Engineer: The target is a CENP-V/GFA domain-containing protein: MSLDNRPVFAGGCQCGAVRFRIEGALGHASICHCRMCQKAFGAFYAPLVNVGSAELAWTRREPNRFRSSNAALRGFCAECGTPLTYESLDGVSLAIGAFDDPSTIAPTIQFSAEGKLPYVDRLHDLPARTTDEEMVGNPELADIRSLQHPDHDTDAEGSRP

The starting nanobody, numbered sequentially, is: EVQLLESGGGLVQPGGSLRLSCAASGRTSKIVQLAWFRQAPGKERELVSEILFHTVINYADSVKGRFTISRDNSKNTLYLQMNSLKPEDTAVYYCNAERLTSDGNEQYWGQGTLVTVSS

Backbone model:
Amino acid sequence: MSLDNRPVFAGGCQCGAVRFRIEGALGHASICHCRMCQKAFGAFYAPLVNVGSAELAWTRREPNRFRSSNAALRGFCAECGTPLTYESLDGVSLAIGAFDDPSTIAPTIQFSAEGKLPYVDRLHDLPARTTDEEMVGNPELADIRSLQHPDHDTDAEGSRP
Amino acid sequence: EVQLLESGGGLVQPGGSLRLSCAASGRTSKIVQLAWFRQAPGKERELVSEILFHTVINYADSVKGRFTISRDNSKNTLYLQMNSLKPEDTAVYYCNAERLTSDGNEQYWGQGTLVTVSS
């Protein structure tokens, strides 16, 4: 088996305490609308990608986990709360938003569609403002600075030395 | 429908080592947890170590760094390597499996194997 030209992905939690590396082709990317996913992500739905046959390695701390159901664990960062994994007998899935470049991982299927919140199909119709537009009336937003880990690997222990 | 048989217990001096084995037979598909528990005299049964969903390994704080859980899927056997044993590790050690079923998960227990750590 040749692994020389396999795609490589990386990502992690917001604070950088948990990071991962994936070598190989990812499995299916999906959106799940079930209540457990909505609660686990604190969001309208959960965007997940299955690792499939690719090789996953935790390059810093592993996530903490809780038993989400009789059939699955969910991993998260204990330091910052980022939801990271769904782990079952069918393998490991990762939160798409935890990837350093999530734009390359588009969902291709939706699960638990009966649980979809009724307004999800109309989100694109909401009025939208960019941060620059919002600052016209809220200039204090310019004082906000992100404390997130950068969207690329750094030295051990995050941005420290 | 899962049968678990422990072996490897015995008498050992403090600082010694033992390796416990648990052979699983029967309907071993869809096992979501394999674990070692122990029960010392007069105490409640407590988790020592577990493997969840084939990949996630947990240890009780009291045994971290001294005990190692592992498995051999070809033999359907769970192991517990116990090093640097202390008198407080004296207990009956039980193998446990949890299996996913249509009605919810079912728990299975072995008969236990006695470990005595005594000078």
């Amino acid at each position: 088996m040749s692994l020389d030209n396999r795609p490589v992905f990386a990502g992690g939690c917001q604070c950088g305490a948990v990071r991962f590396r994936i070598e190989g082709a990812l499995g299916h990317a999906s959106i799940c609308h079930c209540r457990m996913c909505q609660k686990a992500f604190g969001a309208f739905y959960a965007p997940l990608v299955n690792v499939g046959s690719a090789e996953l390695a935790w390059t810093r701390r592993e996530p903490n986990r809780f038993r989400s159901s009789n059939a699955a664990l969910r991993g998260f960062c204990a330091e910052c709360g980022t939801p990271l994994t769904y782990e079952s007998l069918d393998g490991v899935s990762l939160a798409i938003g935890a990837f350093d470049d999530p734009s390359t991982i588009a969902p291709t299927i939706q699960f638990s569609a009966e649980g979809k919140l009724p307004y999800v199909d109309r989100l694109h119709d909401l009025p939208a403002r960019t941060t620059d537009e919002e600052m016209v009336g809220n200039p204090e937003l310019a004082d906000i600075r992100s404390l997130q880990h950068p969207d690329h690997d750094t030295d051990a222990e995050g941005s420290r030395p | 429908e899962v049968q678990l048989l422990e072996s490897g217990g015995g008498l050992v001096q403090p600082g010694g080592s033992l390796r416990l084995s648990c052979a699983a037979s029967g309907r071993t598909s869809k096992i979501v947890q394999l674990a070692w528990f122990r029960q010392a005299p007069g105490k409640e049964r407590e988790l020592v170590s577990e493997i969840l969903f084939h990949t996630v390994i947990n240890y009780a704080d009291s045994v971290k760094g001294r005990f190692t859980i592992s498995r051999d899927n070809s033999k359907n056997t769970l192991y517990l390597q116990m090093n640097s044993l202390k008198p407080e590790d004296t207990a009956v050690y039980y193998c446990n499996a949890e299996r996913l079923t249509s009605d919810g998960n079912e728990q299975y227990w072995g008969q236990g194997t006695l470990v005595t750590v005594s000078s």

Analyst: Every structure and binding effect discussed here is predicted by computation, not measured.

Engineer: What does F53L+T55Y+D103G+G104D do?

Analyst: The modelled interface improves, and this variant becomes the template. In CDR2, L53 keeps the phenylalanine's contacts with target L73, S88 and L89, gives up R67, A71 and A72, and adds E87. Y55 hydrogen-bonds to target E87, which threonine only grazed, so longer reach may help. The CDR3 pair makes little contact. No substitution can be credited alone.

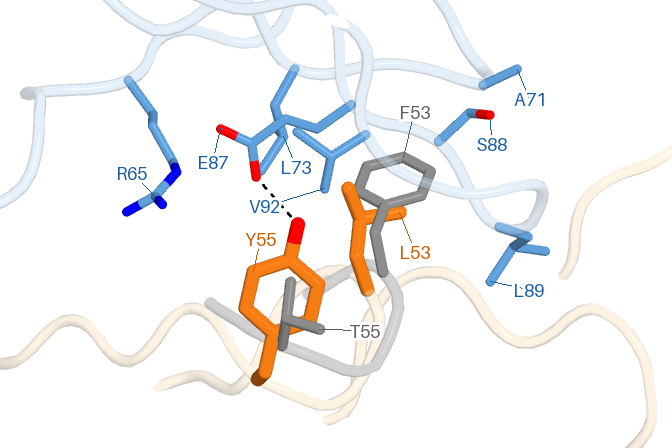
F53L and T55Y near target L73, E87 and L89, with old side chains gray, new ones orange and target residues blue. The close-ups each come from a single predicted structure, whose polar contacts are dashed; the text follows the consensus of the predictions, so the two can differ.

Engineer: And V32Y+L53F+E98A+N105E?

Analyst: It is predicted to bind far more weakly, with no reliable placement. Alanine cannot keep E98's salt bridge to target R67, and glutamate cannot donate hydrogen bonds to target N70 as N105 can. Either loss could matter, as could the added aromatic bulk.

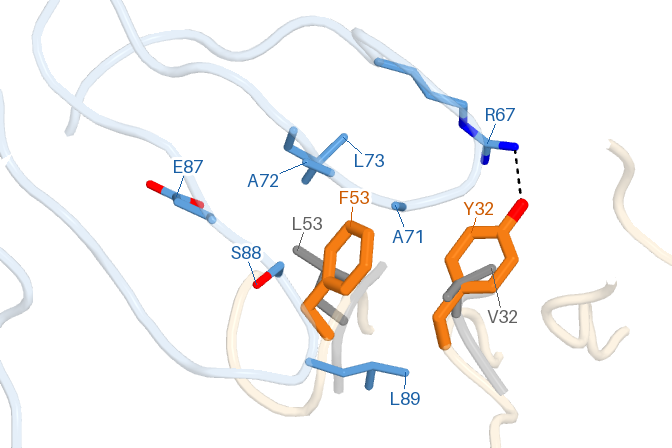
L53F and V32Y beside target A71, L73 and L89.

Engineer: What about L52N+V56I in CDR2?

Analyst: The calculation strongly disfavors it and finds no convincing pose. In the template, both positions rest against target L73, and V56 also meets R65. Polar asparagine probably suits that greasy surface poorly, though isoleucine might also crowd it.

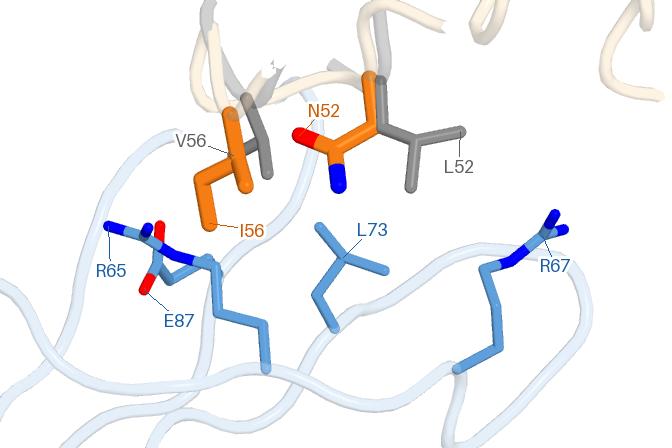
V56I and L52N, overlaid on the earlier pose, near target R65, R67 and L73.

Engineer: How does V32I+L100I fare?

Analyst: It is expected to be a stronger binder and becomes the template. In CDR1, position 32 moves from target L89 to A71, while in CDR3, position 100 keeps A71 and exchanges N70 for L89. The two isoleucines may fit this nonpolar patch better together.

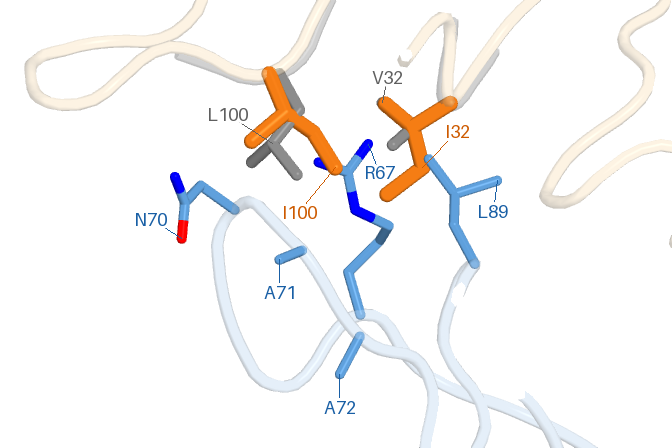
L100I and V32I around target N70, A71 and L89.

Engineer: What happens with S29D+H54G?

Analyst: The pair is predicted to be advantageous, and both carry forward. Position 29 has no lasting target contact before or after, and glycine removes H54's faint touch on target L89. The contacts don't explain the gain.

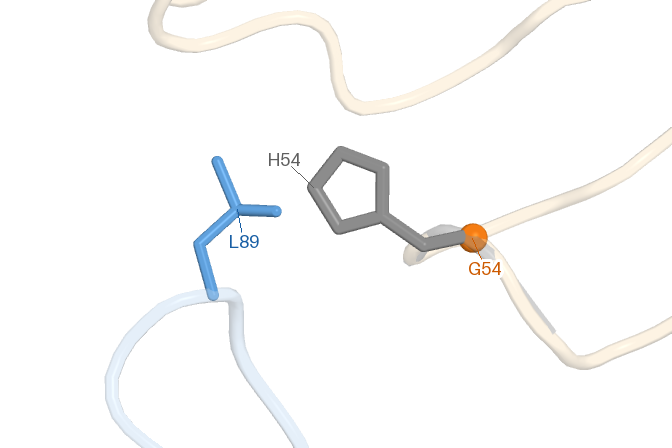
H54G beside target L89.

Engineer: And I31N+L53I?

Analyst: The modelled interface deteriorates sharply, leaving no trustworthy pose. I31 only brushes target L89, whereas L53 lies against target L73, E87, S88 and L89. Isoleucine branches closer to the backbone and may fit there badly, but I31N could contribute too.

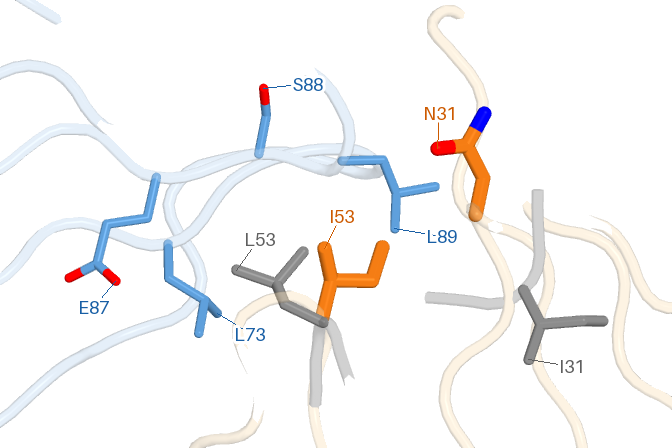
L53I and I31N, overlaid on the earlier pose, near target L73, E87, S88 and L89.

Engineer: What comes of I31L+I32V+I100V+T101P?

Analyst: This variant is predicted to bind more weakly. L31 still skims target L89 and V32 keeps target A71, but the shorter V100 loses A71. P101 settles against target N70, while binder N105 loses its hydrogen bonds and packing there. Proline may reshape CDR3 at that anchor's expense.

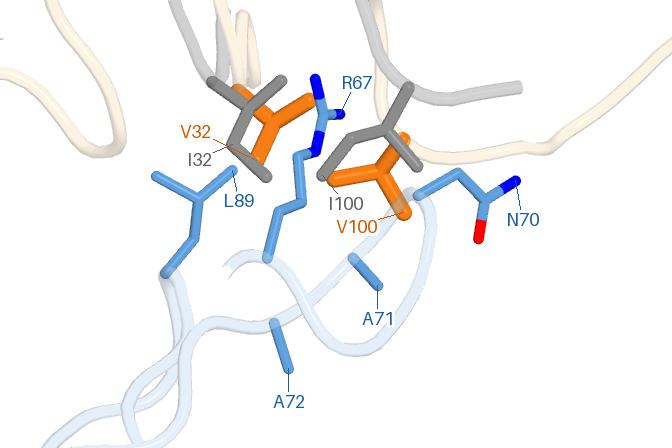
I32V and I100V near target N70, A71 and L89.

Engineer: How about I31D+L52I?

Analyst: It is expected to be a much weaker binder. L52 touches target R67 and L73 in this template, and isoleucine keeps only L73. D31 remains marginal to target L89, though a charge beside that leucine may be costly.

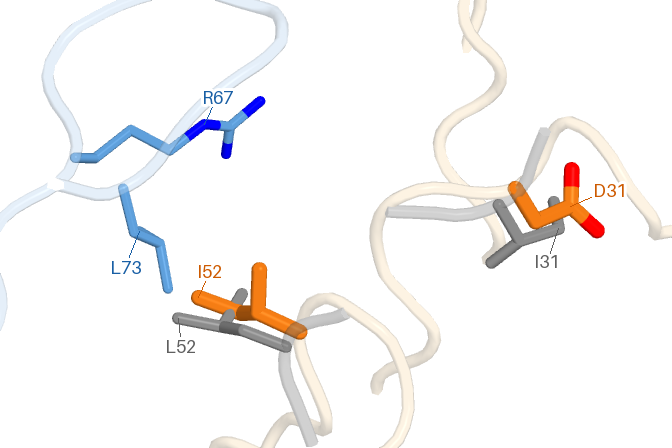
L52I and I31D with target R67 and L73.

Engineer: What is the effect of I32R+I100S?

Analyst: The prediction is severely damaging, and the nanobody has no dependable position. The isoleucines cover target A71 and L89 between them. A charged arginine and a small polar serine are plausibly poor replacements for that hydrophobic cover.

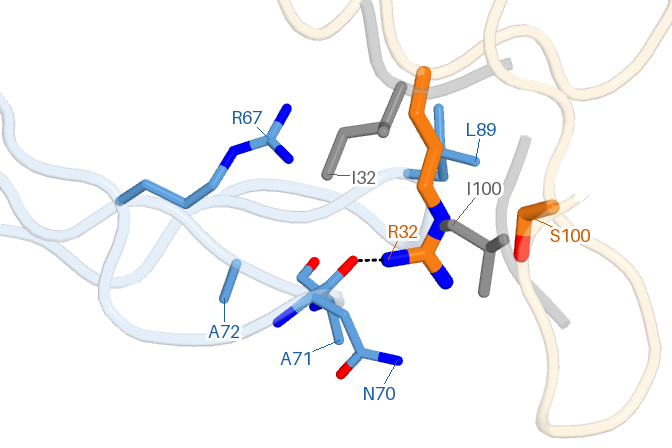
I32R and I100S near target A71 and L89.

Engineer: And L53T+N105Y?

Analyst: Predicted binding is far weaker, with no credible arrangement. Threonine offers less nonpolar surface to target L73 and L89, and tyrosine lacks the amide suited to hydrogen bonding with target N70. Either could be responsible.

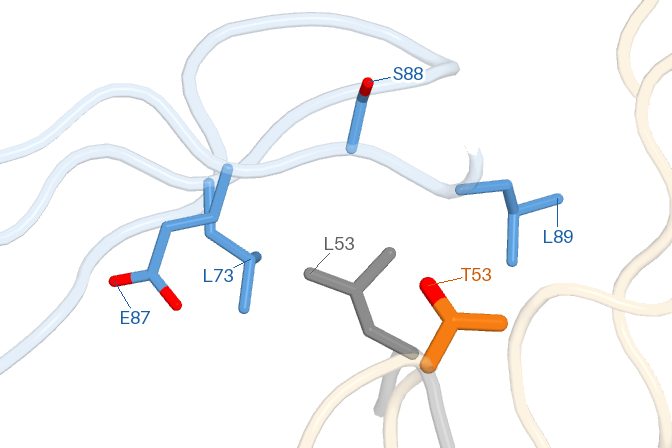
L53T, overlaid on the earlier pose, beside target L73, E87, S88 and L89.

Engineer: What does Y55F+I100Y give?

Analyst: The calculation disfavors it. F55 lies against target E87 but lacks the hydroxyl for the hydrogen bond. Y100 keeps target A71 and L89 and adds N70, which gains a hydrogen bond from the binder's G103 backbone but loses packing with N105. Those additions may not repay the losses.

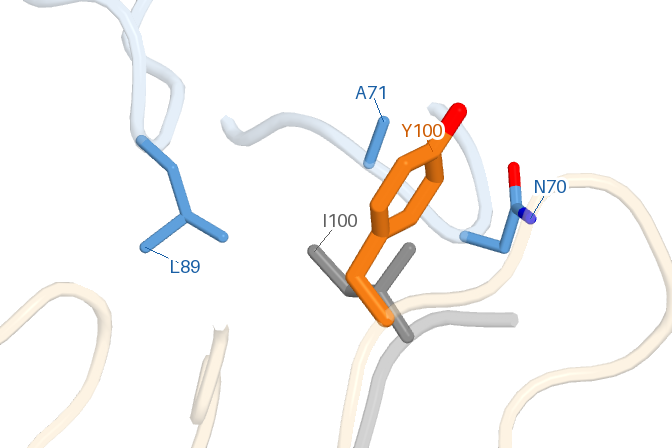
I100Y beside target N70, A71 and L89.

Engineer: How does L52I+G54K compare?

Analyst: The modelled interface deteriorates. I52 again keeps target L73 and loses R67, although binder Q33 now hydrogen-bonds to that arginine. Like glycine, K54 makes no persistent contact. Two setbacks with I52 suggest leucine fits better, without isolating it.

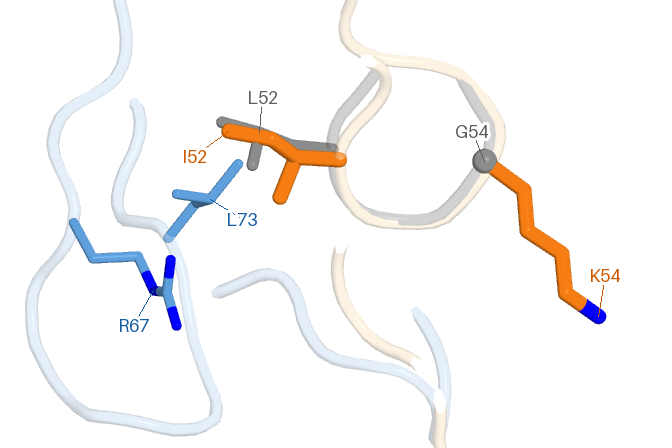
L52I and G54K with target R67 and L73.

Engineer: What about L53F+I100K?

Analyst: It is heavily disfavored by the calculation, and no pose is reliable. Lysine would bring a charge to where I100 meets target A71 and L89. Phenylalanine made extensive contacts in the starting design, so I100K is the likelier culprit, though F53 may suit this template less well.

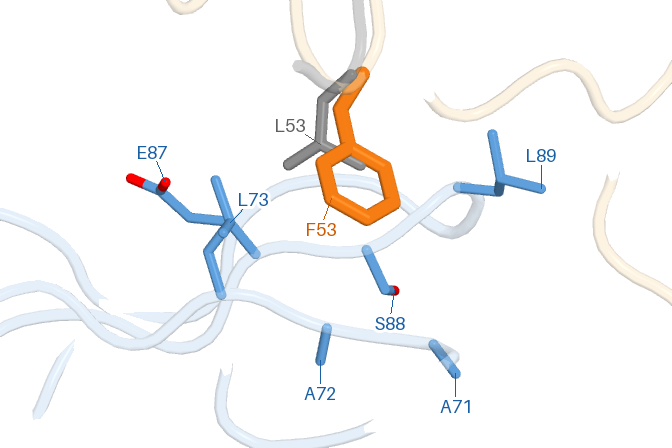
L53F near target A71, L73 and L89.

Engineer: And Q33G+T101G?

Analyst: This variant is predicted to bind more tightly and becomes the template. Position 33 has no stable target contact either way, and position 101 still only grazes target N70. In the new template, the G103 backbone hydrogen-bonds to target N70. Added flexibility may let CDR3 settle, but the substituted residues' contacts offer no explanation.

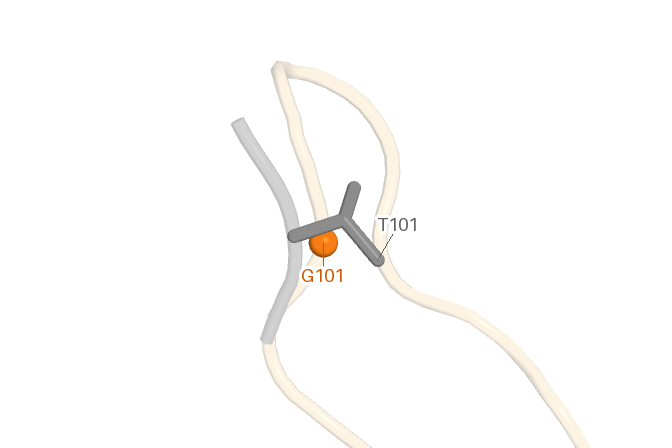
T101G, with no target residue close enough to be drawn.

Engineer: What follows from E98D+G103R?

Analyst: It is expected to be a weaker binder. D98 preserves the salt bridge to target R67 despite being shorter, but R103 loses glycine's backbone hydrogen bond to target N70. That bond may need a loop shape that glycine adopts more easily.

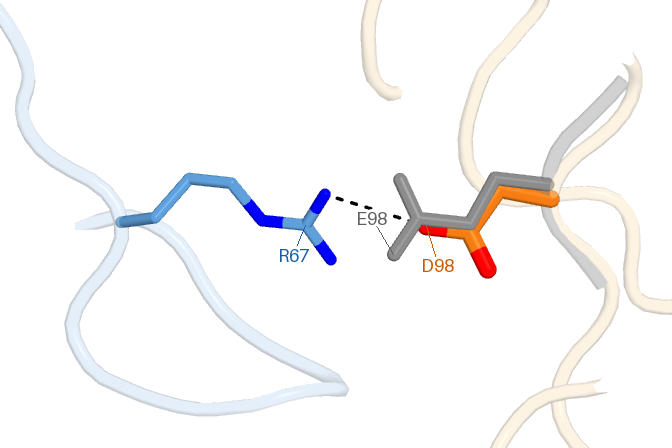
E98D beside target R67.

Engineer: How does L52R+I100N turn out?

Analyst: It is predicted to be very damaging. R52 keeps target L73 but presses against target R67, bringing like charges together. N100 only brushes target N70, A71 and L89, and binder N105 loses a hydrogen bond to N70. Repulsion and lost hydrophobic packing probably both contribute.

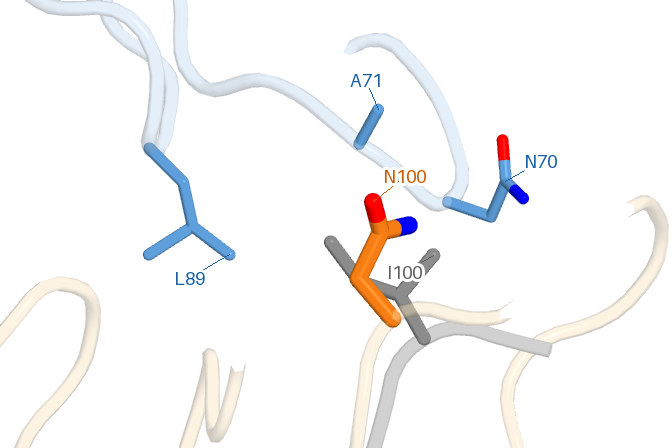
I100N near target N70, A71 and L89.

Engineer: And Y55D+G103Q?

Analyst: The modelled interface deteriorates greatly, with no well-defined pose. Aspartate would replace Y55's hydrogen bond and packing against target E87 with a like charge. Glutamine may also disturb the G103 backbone bond to target N70.

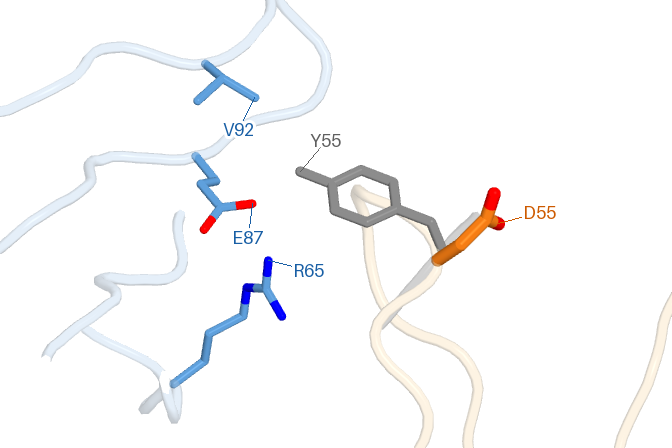
Y55D, overlaid on the earlier pose, near target R65, E87 and V92.

Engineer: Which design is best overall?

Analyst: The template carrying S29D+V32I+Q33G+F53L+H54G+T55Y+L100I+T101G+D103G+G104D. It is predicted to bind far more tightly than the start, with moderate confidence in its interface.

Its sequence is: EVQLLESGGGLVQPGGSLRLSCAASGRTDKIIGLAWFRQAPGKERELVSEILLGYVINYADSVKGRFTISRDNSKNTLYLQMNSLKPEDTAVYYCNAERIGSGDNEQYWGQGTLVTVSS

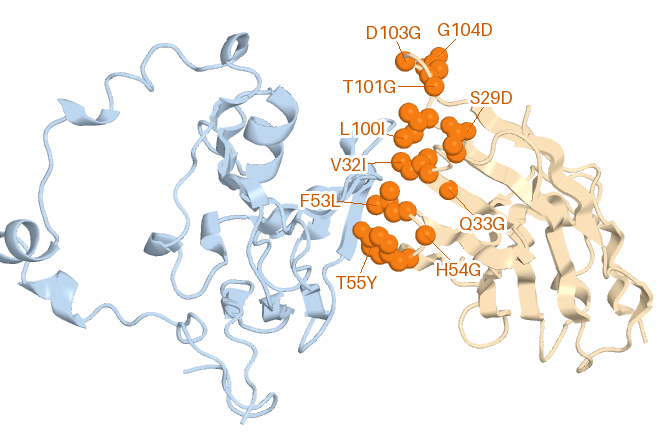
The final complex, with the target pale blue, the binder pale orange and side chains that differ from the start as orange spheres.

Engineer: What does this target want from a binder?

Analyst: The predictions favor aliphatic side chains over its hydrophobic surface: L52 and V56 on target L73, L53 spanning target L73 and L89, I32 on target A71, and I100 bridging target A71 and L89. Around these, they favor matched polar partners: E98 for target R67, Y55 for target E87, and N105 with the G103 backbone for target N70.

They disfavor charged or small polar residues at binder positions 32, 52, 53 and 100, a positive charge beside target R67, a negative one beside target E87, and CDR3 changes that loosen the hold on target N70. Even swapping leucine for isoleucine at 52 or 53 appears unfavorable. Because substitutions always come in groups, each single-position preference remains an inference.